# Designing a minibinder against a Dabb family protein

The target is a Dabb family protein from Betaproteobacteria.

Target sequence: MAIKHIVLVKFNGEASEGKIAELSKAFAELQFKIKGITAFEAGVNESPEGLNRGLTHAFVMSFVDGAARDAYLPHEQHQAFVSNLKPYLDDVLVVDYSL

Starting binder: HLNDPVPNEVMMAFFDKLFAFVKKHAEGGGLQVPYSFRPDMTFKEFKAELDRIKRNIFRQLKSKEAREEFEQIEKEIDEEYEKVLREFEAAQ

Structure prediction before any mutation:
């Protein structure tokens, strides 16, 4: 079963727009470094309904199956990326579901 | 040939070029670019996504100077895409 891994974040005041672009690119590039990632999408949360809870950006990573997602989470490249991302976040919400 | 997968290093090179422009202009005024890539994209699919990203960027640019700069980048990307496709076809 394919997996959608949705990461919604609130970037804090330490994150310049250039830093956000850099982090978004680094996140996308994981699909070329880690096996089993089948797609990546990114965008600004432009929802107009007042229901965004302060979350500013969305990242969607697709995996071929649950085993690929499970291998991704502890992967060295993913952990290094997380270490670079965390100082710039005030909040994060993660949703995973199977297709 | 258009239905053949694009090598990952080729996709990364185009991504690098687009994101150098995005990073430069994000620091100057909030350029926000949604994108979608897959490791197994064909040349046809990758070209379509490049074109979508280019249109999205251009739509957000407000100054004539930024638009002219981006039009040159678009031309370079189109020329490089055609060159890479020809080289890939010649190697088959």

All structures and changes in binding here are computed, not measured.

## 1. Met12Pro and Phe15Met

Problem: In the binder's first helix, Met12 packs against target Phe32, and Phe15 against target Ala28 and Glu29. Is this variant predicted to bind less well than the starting design, our first incumbent?

Solution: No, about as well, and the incumbent stays. Pro12 grazes target Glu29 and Phe32, while Met15 rests on Lys25 and Glu29. These positions may be tolerant, or the effects may cancel.

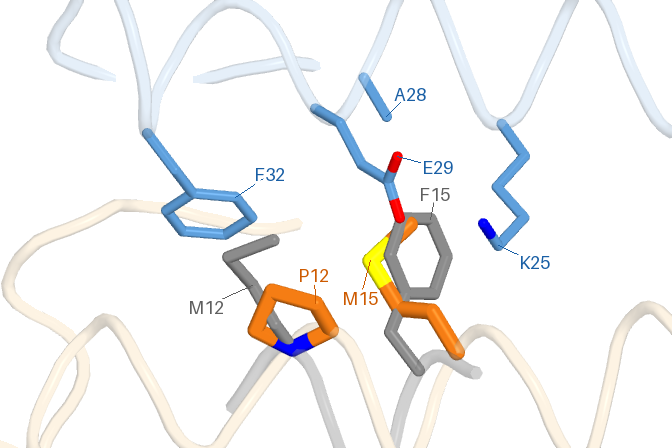
Met12Pro and Phe15Met near target Lys25, Ala28, Glu29 and Phe32, with old side chains gray, new ones orange and target residues blue. The close-ups each come from a single predicted structure, whose polar contacts are dashed; the text goes by what most predictions agree on, which may be fewer bonds.

## 2. Met11Gln and Phe37Ala

Problem: The binder's helical Met11 touches target Phe32, and its strand residue Phe37 pairs backbones with target Phe40. Should we expect a boost in binding?

Solution: No, expect a decline; both substitutions are dropped. No reliable pose emerges. Each sacrifices hydrophobic surface, so either could be responsible.

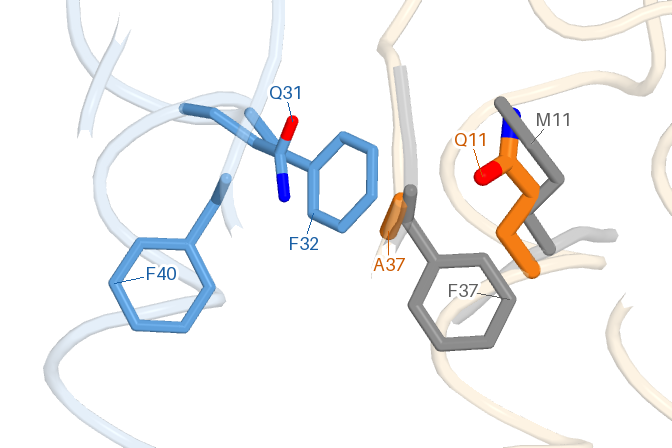
Met11Gln and Phe37Ala near target Gln31, Phe32 and Phe40.

## 3. Ala26Arg and Gln32Met

Problem: Binder Ala26, in the first helix, meets target Glu17; Gln32, in the following loop, meets target Val44. Which way does predicted affinity move?

Solution: Downward, so the incumbent stands. The binder cannot be placed with confidence, leaving the cause unclear.

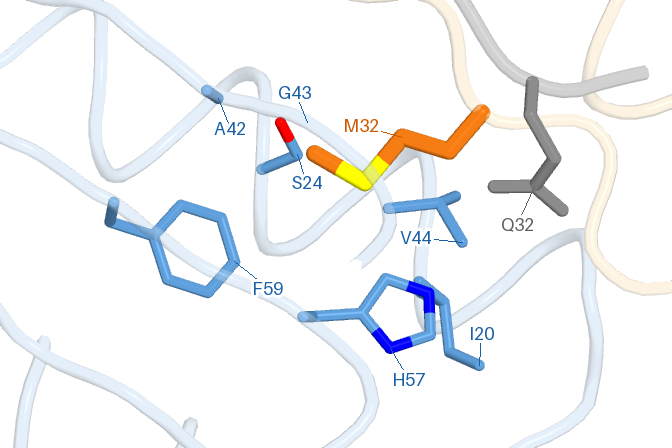
Gln32Met near target Ala42, Gly43 and Val44.

## 4. Phe15Leu and Gly30Ala

Problem: Binder Phe15 lies on target Ala28 and Glu29, and loop residue Gly30 makes a backbone hydrogen bond to target Glu17. Would modelled binding suffer?

Solution: No, it would improve, making this the incumbent. Leu15 only brushes target Lys25, Glu29 and Phe32, and Ala30 has no lasting contact. The contacts do not explain the gain.

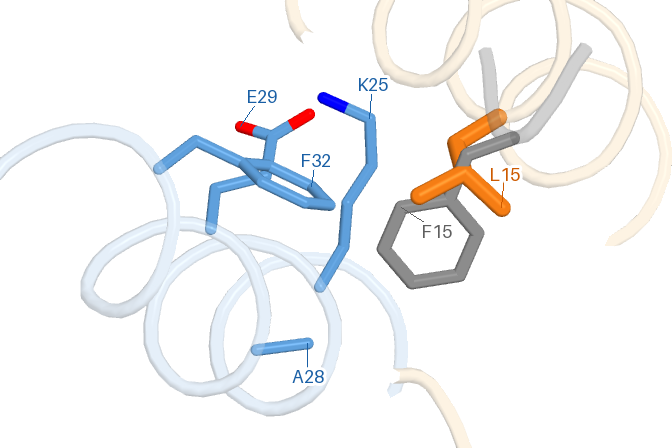
Phe15Leu near target Lys25, Ala28, Glu29 and Phe32.

## 5. Gln32Asn and Tyr35Phe

Problem: Binder Gln32 touches target Val44. Tyr35, on the binder's strand, hydrogen-bonds to target Ser24, packs against Ser24, Ala28, Phe40 and Ala42, and pairs backbones with Ala42. Does predicted affinity improve?

Solution: Yes, and both substitutions are kept. Phe35 loses the bonds to Ser24 but retains the rest, suggesting that the ring matters more than the hydroxyl. Asn32 adds a hydrogen bond to target Glu46, and binder Ala30 now touches target Glu17. Either substitution could supply the gain.

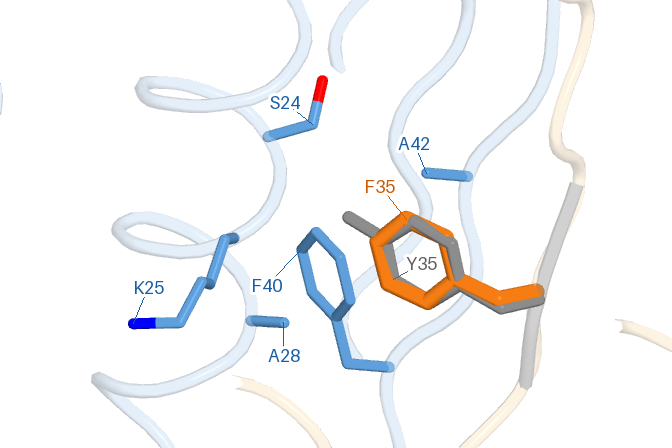
Tyr35Phe among target Ser24, Ala28, Phe40 and Ala42.

## 6. Phe37His

Problem: Binder Phe37 shares a backbone hydrogen bond with target Phe40. Is this variant predicted to bind less well than the incumbent?

Solution: Yes, far less well, and it is discarded. No dependable pose remains. Histidine can make the same backbone bond, so the hydrophobic ring probably matters, perhaps by supporting the strand.

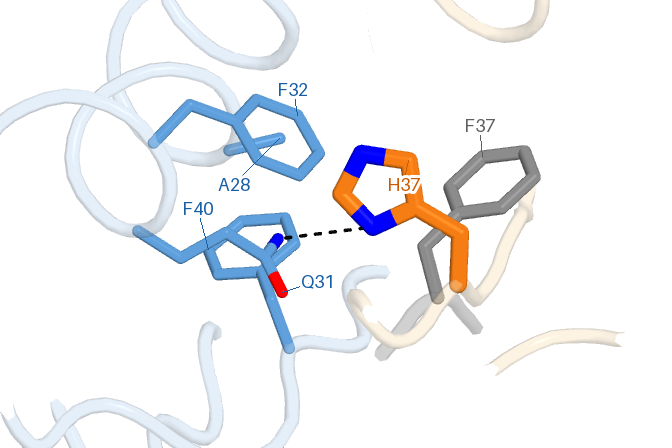
Phe37His near target Ala28, Gln31, Phe32 and Phe40.

## 7. Ser36Asp

Problem: Ser36, on the binder's strand, lightly touches target Phe40 and Glu41. Should we expect stronger binding?

Solution: No, expect a steep decline; serine stays. The pose becomes uncertain. Aspartate may repel target Glu41, and it generally suits strands poorly.

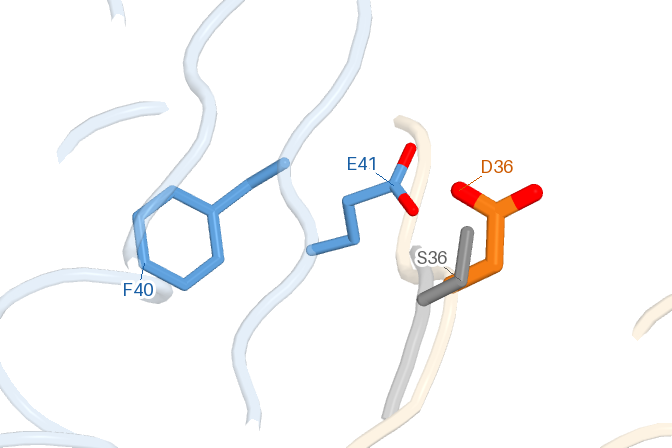
Ser36Asp, overlaid on the earlier pose, beside target Phe40 and Glu41.

## 8. Lys23Arg and Asn32Gly

Problem: The binder's helical Lys23 touches target Gly18 and forms a salt bridge with Glu22. Binder Asn32 contacts target Val44 and Glu46. Where does computed affinity go?

Solution: Down, and neither substitution is kept. Arg23 lies against target Glu17 and Gly18 without the salt bridge. Gly32 loses the Glu46 bond and scarcely reaches Val44, while binder Ala30 leaves Glu17. The lost polar contacts plausibly explain the decline.

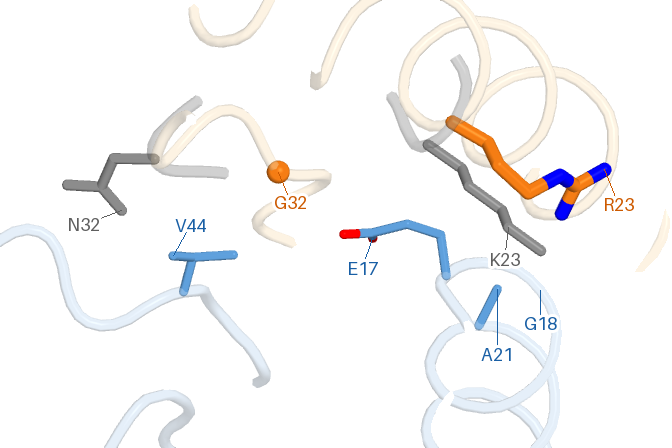
Lys23Arg and Asn32Gly near target Glu17, Gly18, Ala21 and Val44, with the old binder overlaid on the new pose.

## 9. Gly28Glu

Problem: Gly28, in the binder's first helix, has no persistent target contact. Would predicted binding suffer?

Solution: No, it would improve, and this variant becomes the incumbent. Glu28 makes no steady contact either. Glutamate favors helices more than glycine does, so it may stabilize the binder.

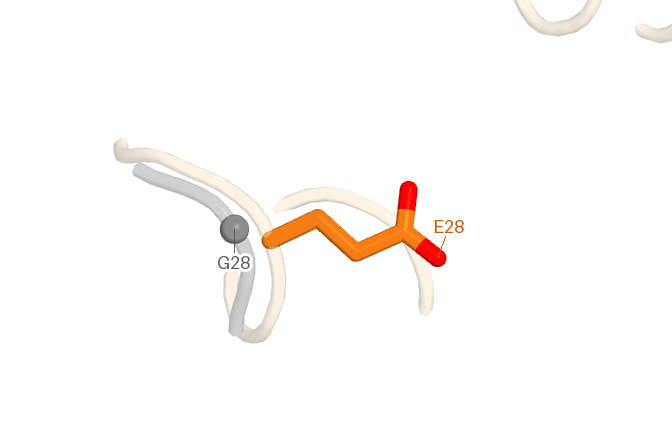
Gly28Glu, with no target residue close enough to draw.

## 10. Asn32Ser and Phe35Ile

Problem: Binder Asn32 hydrogen-bonds to target Glu46, and Phe35 covers target Ser24, Ala28, Phe40 and Ala42. Does modelled affinity improve?

Solution: No, it drops sharply; the incumbent holds. Ser32 keeps target Val44 but loses Glu46. Ile35 retains Phe40 and Ala42 but misses Ser24 and Ala28. Both side chains may be too short.

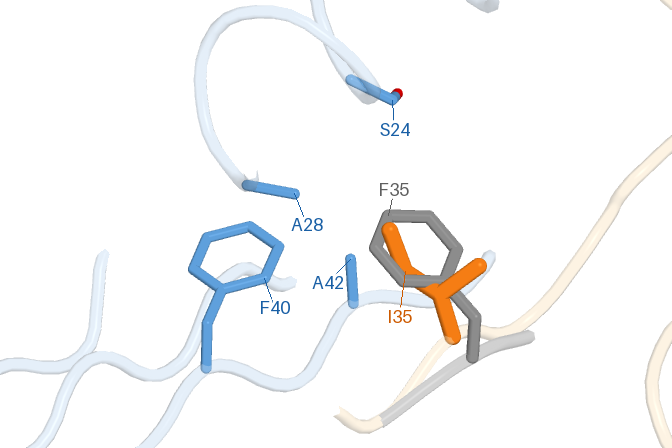
Phe35Ile near target Ser24, Ala28, Phe40 and Ala42.

## 11. Phe19Glu and Ser36Glu

Problem: The binder's helical Phe19 rests on target Ala21 and Lys25, while Ser36 skims target Phe40 and Glu41. Is weaker binding predicted?

Solution: Yes, much weaker, so both are dropped. No credible pose appears. Glu19 removes a hydrophobic ring, and Glu36 may repel target Glu41, as suspected for aspartate.

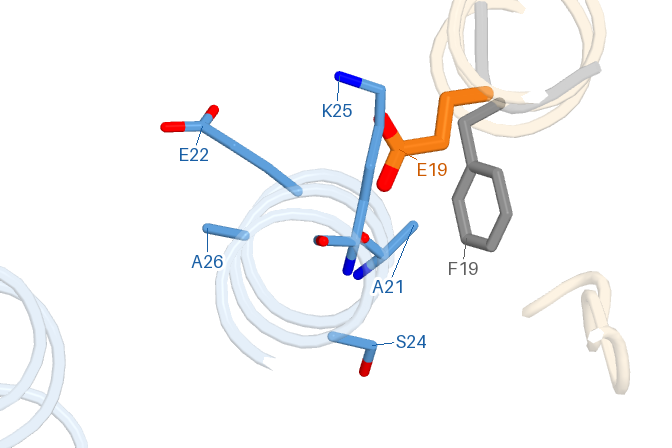
Phe19Glu, overlaid on the earlier pose, near target Ala21, Glu22 and Lys25.

## 12. Met12Val and Asp16Leu

Problem: Binder Met12 contacts target Glu29 and Phe32. One helical turn along, Asp16 forms a salt bridge with target Lys25, though near the like-charged Glu29. Should we expect a boost?

Solution: No, expect a large decline; the incumbent remains. The pose is unresolved. Leucine cannot form a salt bridge, a plausible cause since position 12 accepted proline in an earlier pair.

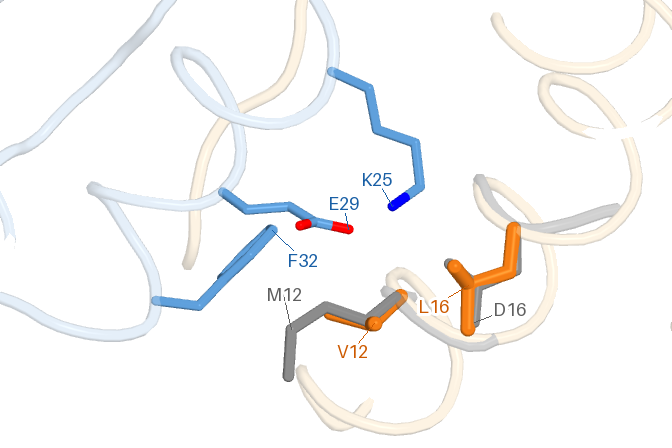
Met12Val and Asp16Leu near target Lys25, Glu29 and Phe32.

## 13. Lys54Ala and Phe58Leu

Problem: Lys54 and Phe58, in the binder's second helix, make no steady target contact. Which direction does predicted affinity take?

Solution: Upward, and both substitutions carry forward. Neither new residue engages the target. Alanine and leucine favor helices, so the benefit may lie within the binder's fold.

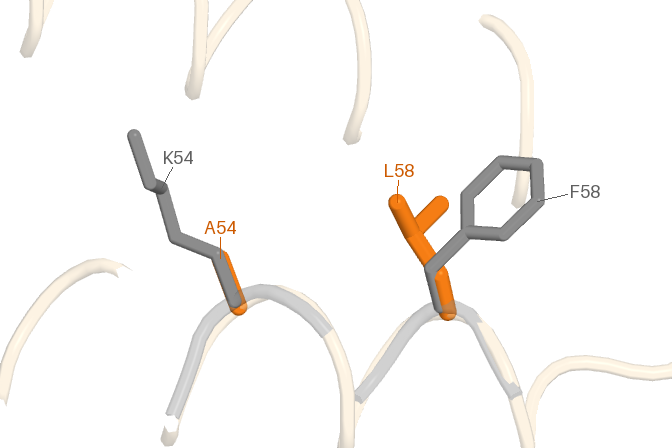
Lys54Ala and Phe58Leu, with no target residue near enough to show.

## 14. Met11Ile and Glu27Gly

Problem: In the binder's first helix, Met11 touches target Phe32, and Glu27 hydrogen-bonds to target Ser16 and the Gly18 backbone. Would computed binding suffer?

Solution: Yes, severely, and the variant is set aside. Ile11 still touches target Phe32, now joined by binder Pro39. Gly27 loses both bonds, and binder Ala30 leaves target Glu17, suggesting that this end of the helix loosens.

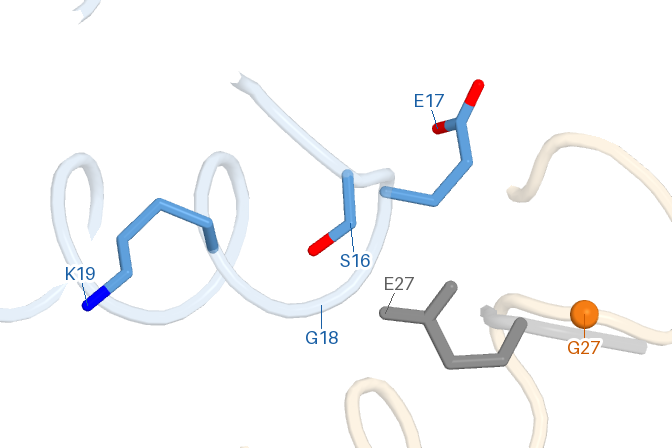
Glu27Gly near target Ser16, Glu17, Gly18 and Lys19.

## 15. Asp16His and Phe35Trp

Problem: Binder Asp16 pairs with target Lys25, and Phe35 spans target Ser24, Ala28, Phe40 and Ala42. Does predicted affinity improve?

Solution: No, it falls greatly; neither is adopted. His16 merely brushes Lys25, and binder Met12 loses target Glu29. Trp35 keeps the backbone bond but packs against target Ser24, Lys25 and Ala28, giving up Phe40 and Ala42. The missing salt bridge and oversized ring may both contribute.

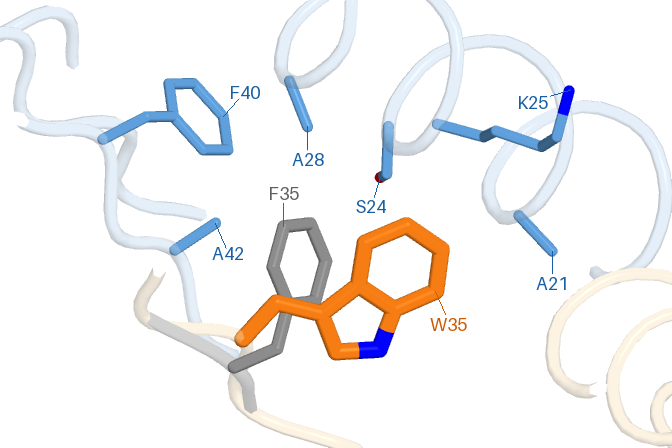
Phe35Trp near target Ser24, Lys25, Ala28, Phe40 and Ala42.

## 16. Phe35Val and Arg38Gln

Problem: Binder Phe35 covers the same patch, and loop residue Arg38 touches target Ala39. Is this variant predicted to bind less well?

Solution: Yes, far less well, leaving the incumbent unchanged. Gln38 preserves its contact. Val35 keeps the backbone bond but packs only against target Phe40, so an underfilled site seems likely, though losing arginine's charge could matter.

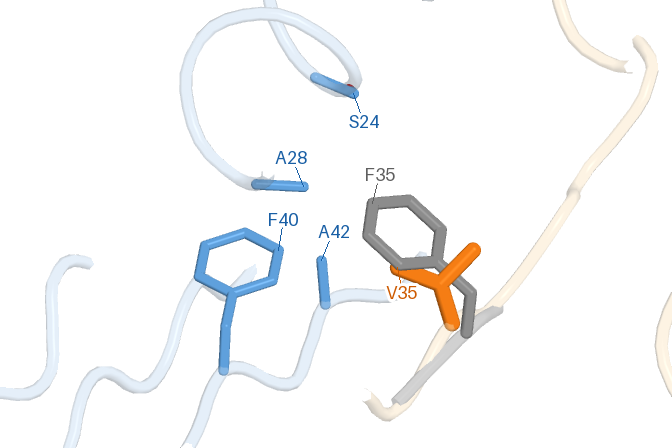
Phe35Val near target Ser24, Ala28, Phe40 and Ala42.

## The final design

Variant 13 is best overall, with a confidently modelled interface and far better predicted binding than the start. It carries Phe15Leu, Gly28Glu, Gly30Ala, Gln32Asn, Tyr35Phe, Lys54Ala and Phe58Leu.

Final binder: HLNDPVPNEVMMAFLDKLFAFVKKHAEEGALNVPFSFRPDMTFKEFKAELDRIARNILRQLKSKEAREEFEQIEKEIDEEYEKVLREFEAAQ

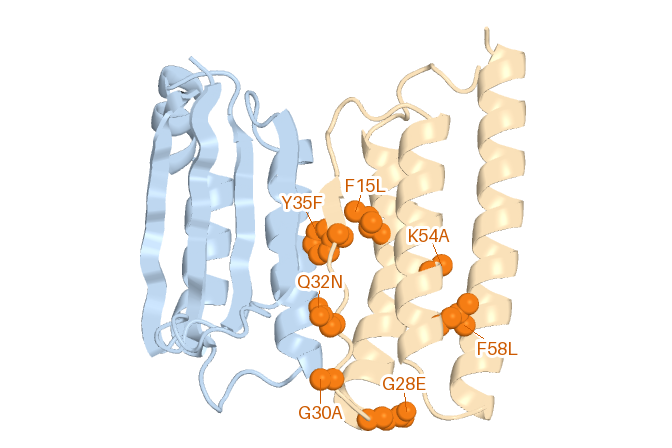
The final complex, with the target pale blue, the binder pale orange and changed side chains as orange spheres.

## What this target wants

The predictions favor a binder strand pairing with target Phe40 and Ala42, with phenylalanine at binder positions 35 and 37 and a small, uncharged residue at 36. In the preceding loop, they favor Asn32 reaching target Glu46.

Along the binder's helix, they favor hydrophobic Met11 and Met12 against target Phe32, and Phe19 against Ala21 and Lys25. Binder Asp16, Lys23 and Glu27 supply polar partners for target Lys25, Glu22 and Ser16, respectively. Helix-forming residues away from the interface also appear helpful.

The clearest things to avoid are aspartate at binder position 36 and histidine at 37. Paired substitutions argue more tentatively against resizing the ring at 35 or removing those polar partners.